# Reading a nanobody interface on phosphohistidine phosphatase

A histidine sits in a loop, with an arginine right beside it. It marks our site on the target, a phosphohistidine phosphatase from Verrucomicrobiota, and our binder is a nanobody. All structures and binding outcomes here are model predictions, so experiments might show something different.

Target sequence: MTRRLIVMRHAESSWDSSMGSDHERTLNERGRKDAPRVGAALVQKGWIPELVLSSDAQRTSETFAGLSESFPGKVEARFLSSFYLAGPRAAEEEVVHLEGTVSCVLLLGHNPGWESLVEALSGEKVVMKPATAALLTLELDDWQGAMQAGKWKLEDVICPRET

Starting nanobody: DVQLVESGGGLVQPGGSLRLSCAASGFTFGSYEMSWFRQAPGKEREFIGAISPKGDITYYADSEKGRFTISRDNSKNTLYLQMNSLRPEDTAVYYCAAVNLRTDSDGGTDRYWGQGTLVTVSS

This is the structural model for those sequences.
């Protein structure tokens, strides 16, 4: 079965002096524009996720809201404190428990951990600017075997800031 | 030069408590969000919690529910981590980190890191 992972860094965030923590930092105007553009690109490519696993930071939640504006239907999201400023292991701990009926999942998180995740999965280094999404495939029967270092094929990279 | 120096690590029995300190220099301490991370043997560095520049807002990873408390003393340029009810799984090198919230990048390259202090929880 072809499994799809979309590894996405949150869209560009702002520094709003009214917020007192990094966790509560929001998207800026560019980020609010880029997130729906990435969502539209995913739809055009036929990469609509069945599930989004996201950090619980404000900027990742707002990135998901932007993506959702472009999705044709409602997409389930889970907001996980374990993804906040996390790396490949946090992603592994969630992905290996996915149900066999799930074929396409979006992982929404932060750098540098998300760049490391793409490299761990595909063996390829990808510079992930804000709102960058790396599109990965693997022929995999059970998600328990998902963390096969370097075995995921990097099919595409969506980067709205360079376009 | 920015320096972050952790101290207070050591050997502690399960169920015990330990207080870590992070002494900061080379920047305006009260302008930075401070955070704690840890790295267990063979694992990635993981986020524990953060405290706002003024110390009025804290955020913790769910895994640390109520056992750990972050505080800061801006008059002493020092960050603290109080750890209670320690378990063998808490064995790790503990790092403090500093970030200036006015940067628009969260790539982790904007954080300053300490060298770490080892905490060993063993009977």
């Amino acid at each position: 079965m072809t499994r799809r992972l979309i590894v996405m860094r949150h869209a560009e965030s702002s520094w709003d002096s009214s917020m007192g923590s990094d966790h509560e930092r929001t998207l800026n105007e560019r980020g609010r524009k880029d997130a729906p553009r990435v969502g539209a690109a995913l739809v055009q490519k036929g990469w609509i996720p069945e599930l989004v696993l996201s950090s619980d930071a404000q900027r990742t939640s707002e990135t998901f809201a932007g993506l959702s504006e472009s999705f044709p239907g409602k997409v389930e999201a889970r907001f996980l404190s374990s993804f906040y400023l996390a790396g490949p292991r946090a992603a592994e701990e969630e992905v290996v428990h996915l149900e066999g009926t799930v074929s396409c999942v979006l992982l929404l998180g932060h750098n540098p951990g998300w760049e490391s995740l793409v490299e761990a999965l595909s063996g390829e280094k990808v510079v992930m600017k804000p709102a960058t999404a790396a599109l990965l495939t693997l022929e995999l029967d059970d998600w328990q075997g998902a963390m096969q270092a370097g075995k995921w094929k990097l099919e595409d990279v969506i980067c709205p800031r360079e376009t | 030069d920015v320096q972050l120096v952790e101290s207070g690590g050591g050997l502690v029995q399960p169920g015990g408590s330990l207080r870590l300190s992070c002494a900061a220099s080379g920047f305006t301490f009260g302008s930075y969000e401070m955070s704690w991370f840890r790295q267990a043997p063979g694992k990635e560095r993981e986020f524990i919690g953060a405290i706002s520049p003024k110390g009025d807002i804290t955020y913790y990873a769910d895994s640390e529910k109520g056992r750990f408390t972050i505080s800061r003393d801006n008059s002493k340029n020092t960050l603290y981590l109080q750890m209670n009810s320690l378990r063998p799984e808490d064995t790790a090198v503990y790092y403090c980190a500093a970030v200036n919230l006015r940067t628009d990048s969260d790539g982790g390259t904007d954080r300053y890191w300490g060298q770490g202090t080892l905490v060993t929880v063993s009977s």

Numbering runs sequentially along each chain, without an antibody scheme. Each candidate is built from and compared with the reference, the best design so far.

## CDR2 and the target's His23

Is binding to the target preserved in the Y59L candidate?

Result: No, predicted binding is greatly reduced. The binder's Tyr59 hydrogen-bonds to target His23 and Asp56 and rests against His23 and Tyr84. With leucine, the nanobody cannot be placed reliably, which suggests that the ring, its polar group or both matter.

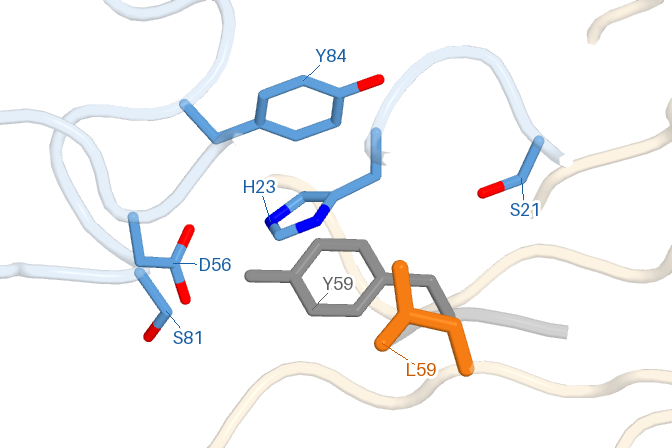
Y59L, with the old side chain gray, the new one orange and target residues, including His23, Asp56 and Tyr84, blue. Here and below, any dashes link polar atoms that lie close in one sampled model; the text counts only contacts that most of the models share.

## CDR3 and the target's Arg9 and Asp22

Would you estimate that G107Q improves, impairs or maintains binding?

Result: It is predicted to maintain it, and the reference stays. The binder's Gly107 only grazes target Arg9, and glutamine finds no lasting partner.

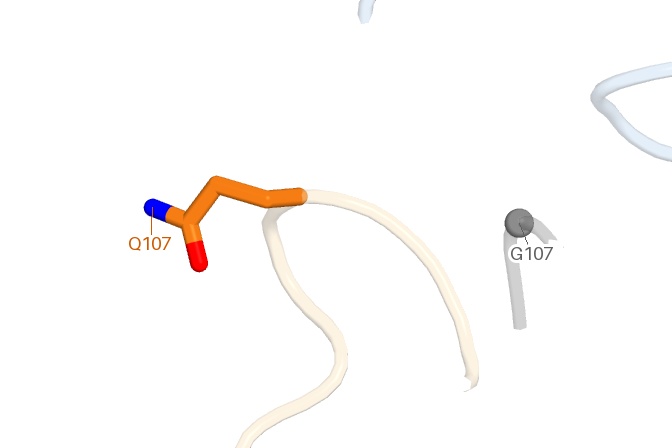
G107Q, with the old binder overlaid on the new pose and no target residue near enough to draw.

A quick check on G107D: gain, loss or wash?

Result: A predicted gain, and this becomes the reference. Where glycine hardly reached the target, Asp107 forms salt bridges with target Arg9 and Arg59, and hydrogen bonds with His10, His110 and the Asn111 backbone. A carboxylate probably suits this basic pocket enough to outweigh a lost bridge between binder Arg111 and target Asp22.

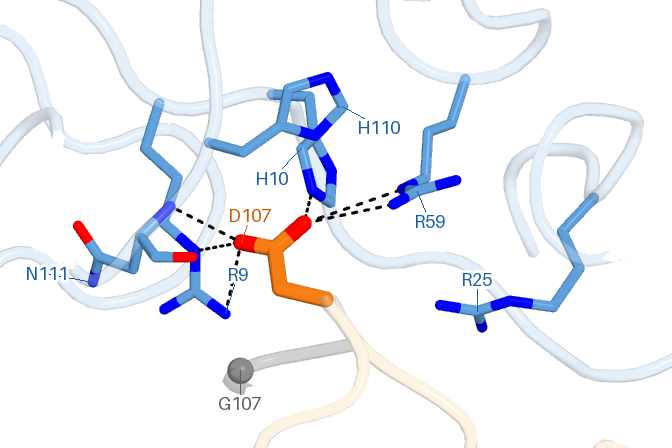
G107D among target Arg9, His10, Arg59 and His110, with the old binder overlaid on the new pose.

Does binding hold up in V99L/T109G?

Result: Yes, it is essentially preserved in the prediction, and neither substitution is kept. Leu99 reaches target Asp22, which valine did not, to little apparent effect. Binder position 109 makes no consistent contact either way.

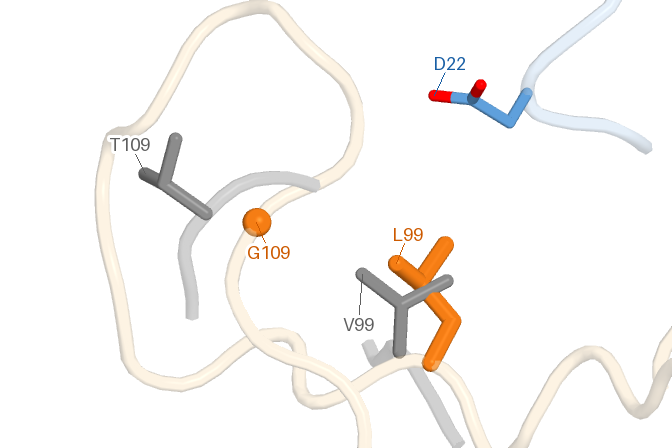
V99L/T109G, shown with target Asp22.

## The CDR loops across the site

Should P53E/Y59R improve, impair or maintain binding?

Result: It is expected to impair it. Arginine at binder position 59 holds target His23 but gives up Tyr84, while Glu53 loses proline's faint touch on target Gly20. The missing ring may be responsible, though the pair cannot be separated.

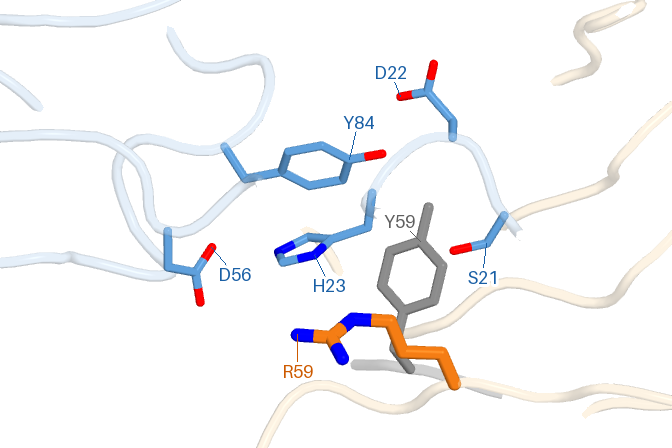
Y59R near target His23, Asp56 and Tyr84.

Is D107Y a gain, a loss or a wash?

Result: A large predicted loss. Aspartate's salt bridges and hydrogen bonds vanish, and tyrosine merely brushes target Arg9. A bulky, neutral ring seems a poor replacement for a compact charge.

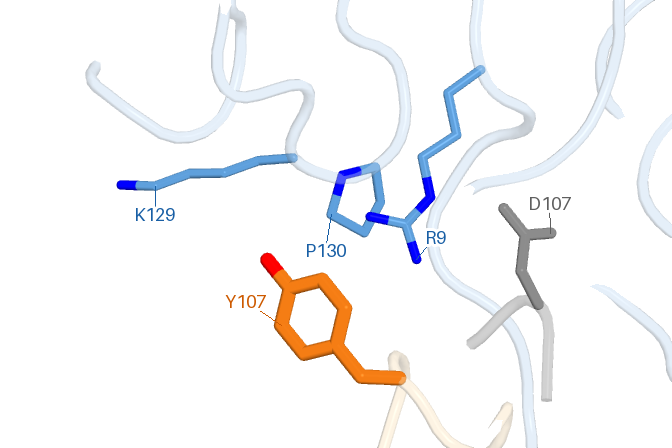
D107Y with target Arg9, Lys129 and Pro130, the old binder overlaid on the new pose.

Is binding preserved with L101E?

Result: No, computed binding falls sharply. The binder's Leu101 lies against target Trp15, Ser21 and Asp22, whereas glutamate yields no dependable pose. Putting an acid beside Asp22 plausibly trades nonpolar packing for repulsion.

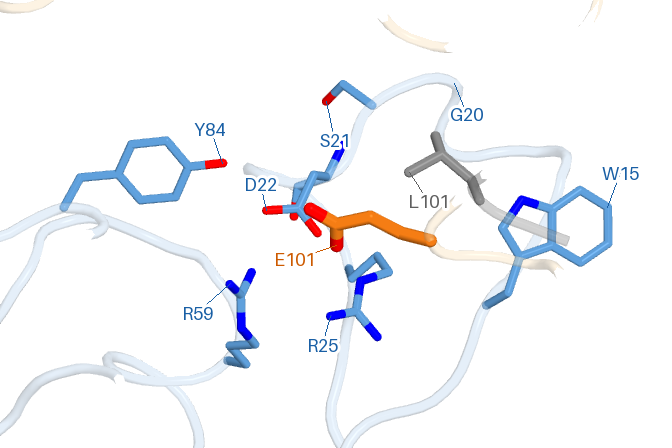
L101E overlaid on the earlier pose, near target Trp15, Ser21 and Asp22.

What is your estimate for R102W/D107T: improved, impaired or maintained?

Result: Severely impaired, the prediction says. Arg102 leaned on target Trp15, and tryptophan meets Ser17 instead. Thr107 keeps only a glancing contact with target Arg9. Losing the carboxylate could explain this, as with D107Y, but Trp102 may contribute.

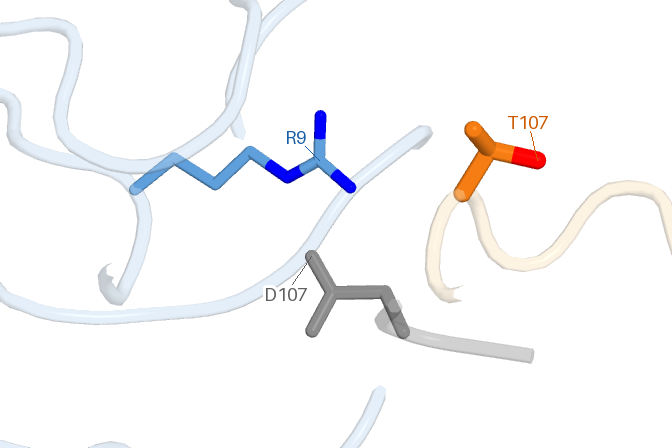
D107T beside target Arg9, with the old binder overlaid on the new pose.

Gain, loss or wash for L101G/D106S?

Result: A large computed loss. Glycine gives up leucine's packing and scarcely reaches target Trp15, while serine cannot replace the salt bridge from binder Asp106 to target Arg9. Either change could be costly.

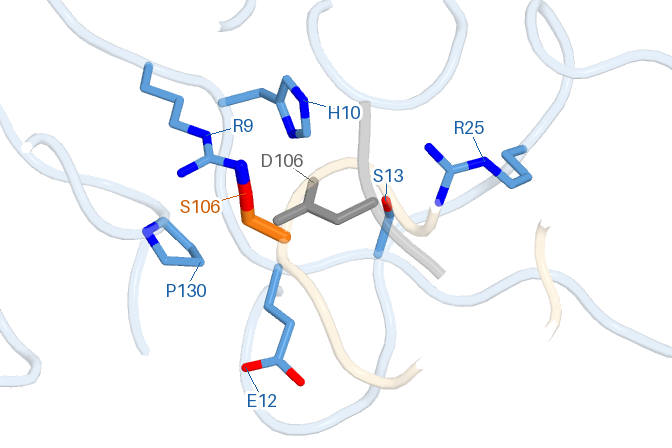
D106S near target Arg9, Ser13 and Arg25.

Does P53S/D106L preserve binding?

Result: No, it is predicted to be much weaker, and no trustworthy pose emerges. Pro53 only skimmed target Gly20, whereas Asp106 paired with target Arg9, so the lost charge is the likelier cause.

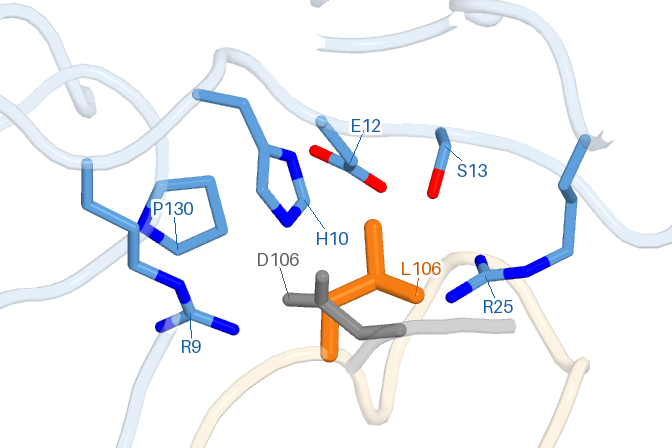
D106L near target Arg9, His10 and Arg25.

Would Y59F/D106L improve, impair or maintain binding?

Result: It is expected to impair it greatly. Phenylalanine lacks tyrosine's hydrogen-bonding hydroxyl, and leucine again removes the charge facing target Arg9. The pose is uncertain, and with D106L present we cannot judge phenylalanine alone.

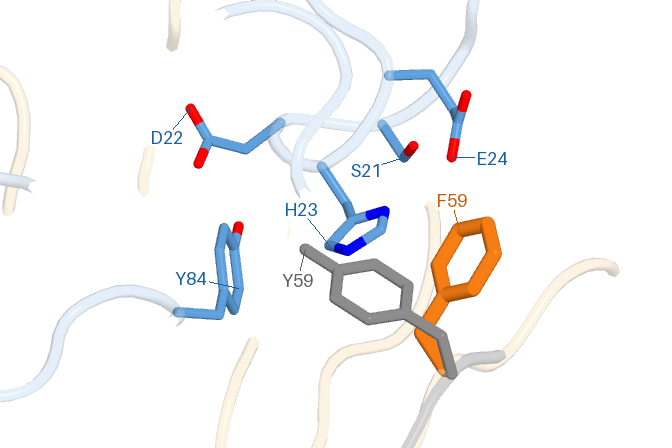
Y59F overlaid on the earlier pose, near target His23 and Tyr84.

A quick check on E33H/R102W: gain, loss or wash?

Result: A heavy predicted loss. In the reference, Glu33 of CDR1 hydrogen-bonds to the backbone of target Asp22 despite their like charges, and Arg102 rests on target Trp15. The candidate has no reliable pose, so contacts cannot tell us which substitution hurts.

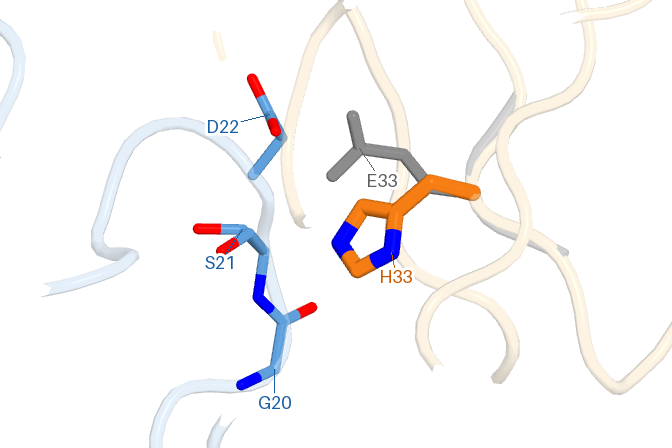
E33H overlaid on the earlier pose, beside target Gly20, Ser21 and Asp22.

Is binding preserved in T103S/T109G?

Result: Yes, modelled binding is about the same, and the reference stands. In CDR3, Ser103 gains a contact with target Trp15, and position 109 still has no partner. Binder Arg111 regains target Asp22 while Asp107 loses its hydrogen bond to target His110, perhaps an even trade.

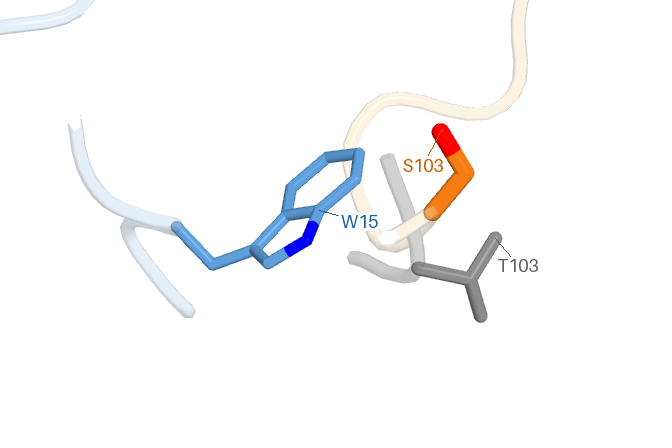
T103S beside target Trp15.

Do you expect Y59V/L101I to improve, impair or maintain binding?

Result: It is predicted to impair it badly. Val59 touches target His23 but loses the hydrogen bonds and Tyr84. Ile101 trades leucine's packing for slight contact with target Trp15 and Gly20. Both new side chains branch close to the backbone, so shape may matter as well as greasiness.

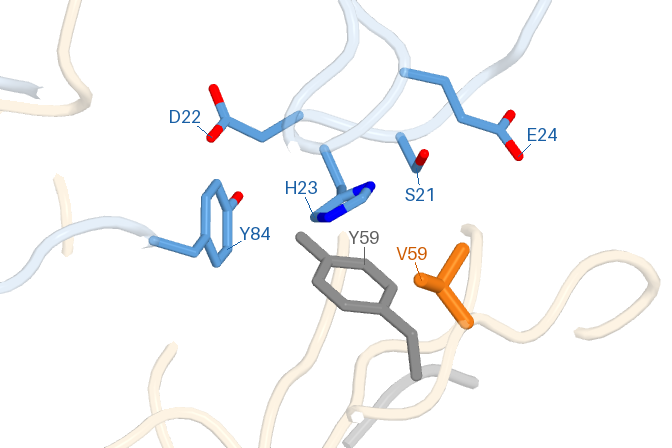
Y59V near target His23 and Tyr84.

## CDR2 and CDR3 along the target's Asp22, Glu24 and Leu85

Is I57R/G108L a gain, a loss or a wash?

Result: A computed gain, and both substitutions enter the reference. Neither old residue had a steady partner. Now Arg57 forms a salt bridge with target Glu24 and a hydrogen bond to the Met19 backbone, while Leu108 settles against target Leu85 and Pro112. Binder Arg111 also recovers target Asp22, although Asp107 loosens its hold on the pocket's histidines. Charge pairing and nonpolar packing may both help, but neither is tested alone.

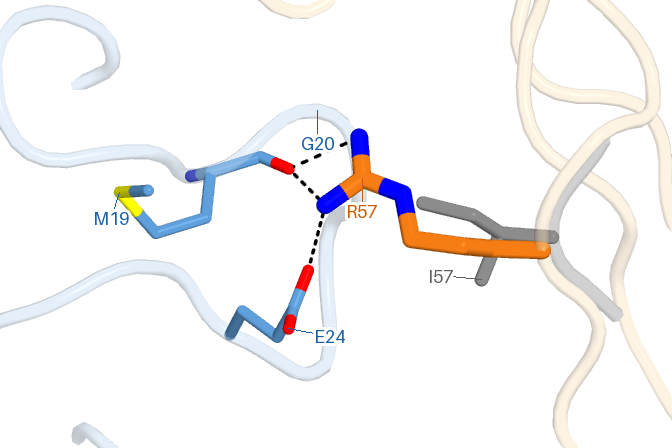
I57R with target Met19, Gly20 and Glu24.

Is binding preserved in Y59H/V99L?

Result: Preserved and improved in the prediction, so both carry forward. His59 keeps the packing and hydrogen bond with target His23, though not tyrosine's contacts with Asp56 and Tyr84. Leu99 adds packing on target Asp22. A polar ring seems to suit position 59, but the credit stays with the pair, since V99L's earlier neutral showing came in a different background.

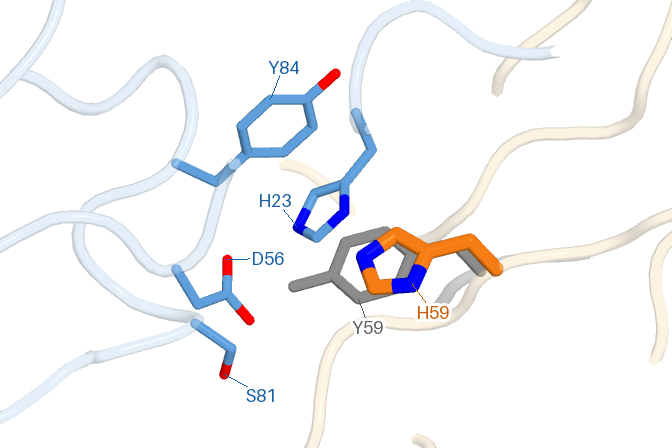
Y59H with target His23, Asp56, Ser81 and Tyr84.

## CDR3 beside the target's Arg9 and His10

Should S105G/D106S improve, impair or maintain binding?

Result: It is expected to impair it severely. Binder position 105 swaps a faint contact with target Arg25 for one with Arg9, and Ser106 loses the Arg9 salt bridge. Binder Leu101 also comes off target Gly20, Ser21 and Asp22, suggesting that the disturbance spreads along the loop.

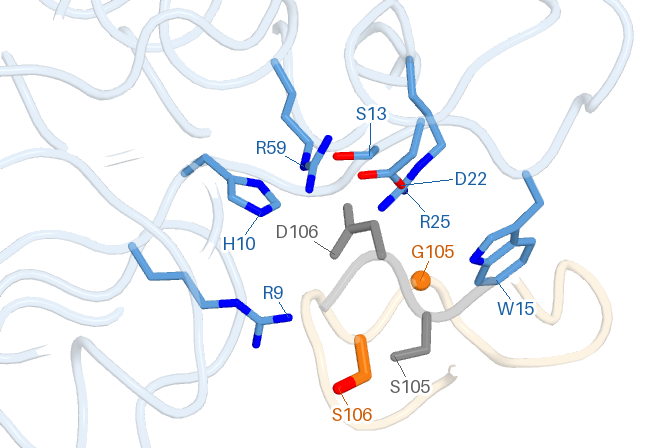
S105G/D106S near target Arg9, His10 and Arg25.

Gain, loss or wash for H59N/D106G?

Result: A predicted loss. Asn59 hardly reaches target His23, Gly106 forfeits the bridge to target Arg9, and binder Leu101 again loses its packing. The glycine backbone does hydrogen-bond to target His10 and Arg59, and binder Asp104 picks up target Ser14 and Trp15, which may soften the damage.

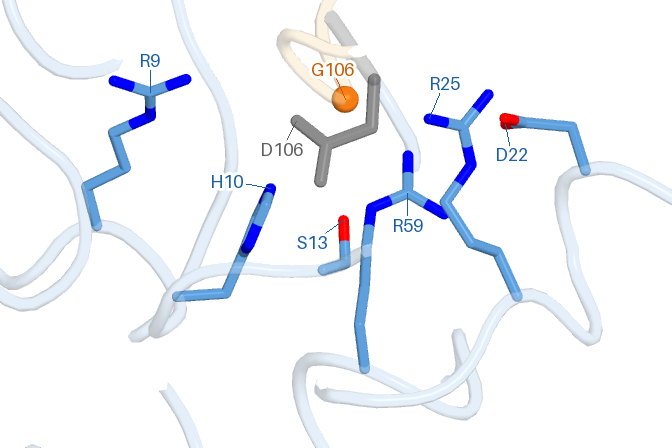
D106G near target Arg9, His10 and Arg59.

## The whole interface

The best design combines I57R/Y59H/V99L/G107D/G108L. It is predicted to bind far better than the start, with a confidently modelled interface.

Its sequence: DVQLVESGGGLVQPGGSLRLSCAASGFTFGSYEMSWFRQAPGKEREFIGAISPKGDRTHYADSEKGRFTISRDNSKNTLYLQMNSLRPEDTAVYYCAALNLRTDSDDLTDRYWGQGTLVTVSS

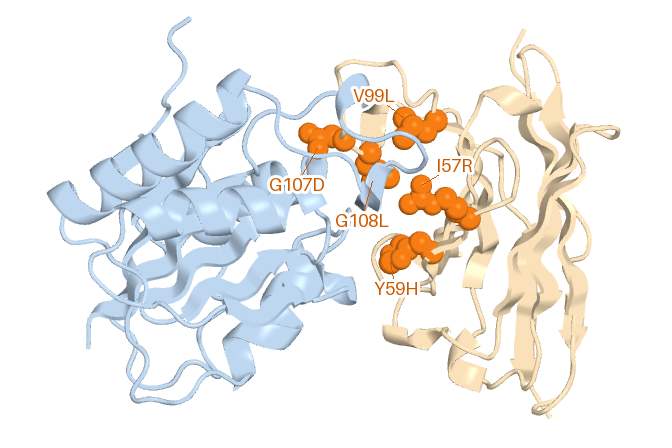
The final complex, with the target pale blue, the binder pale orange and side chains that differ from the start as orange spheres.

So what does this target want? The predictions favor aspartates at binder positions 106 and 107, facing the pocket around target Arg9 and His10. They also favor leucine at 101, against the target's Gly20 to Asp22 stretch, and a hydrogen-bonding ring at 59, histidine or tyrosine, against target His23.

With support only from paired substitutions, they favor binder Arg57 opposite target Glu24, Leu108 on target Leu85 and Pro112, and Leu99 on target Asp22, along with keeping binder Glu33 and Arg102. The framework's Phe37, Glu44, Phe47 and Asp62 touch the target between Ser81 and Arg89, but no candidate varies them.

The predictions argue against removing either pocket-facing aspartate, putting an acid at binder position 101, or replacing the ring at 59 with an aliphatic side chain.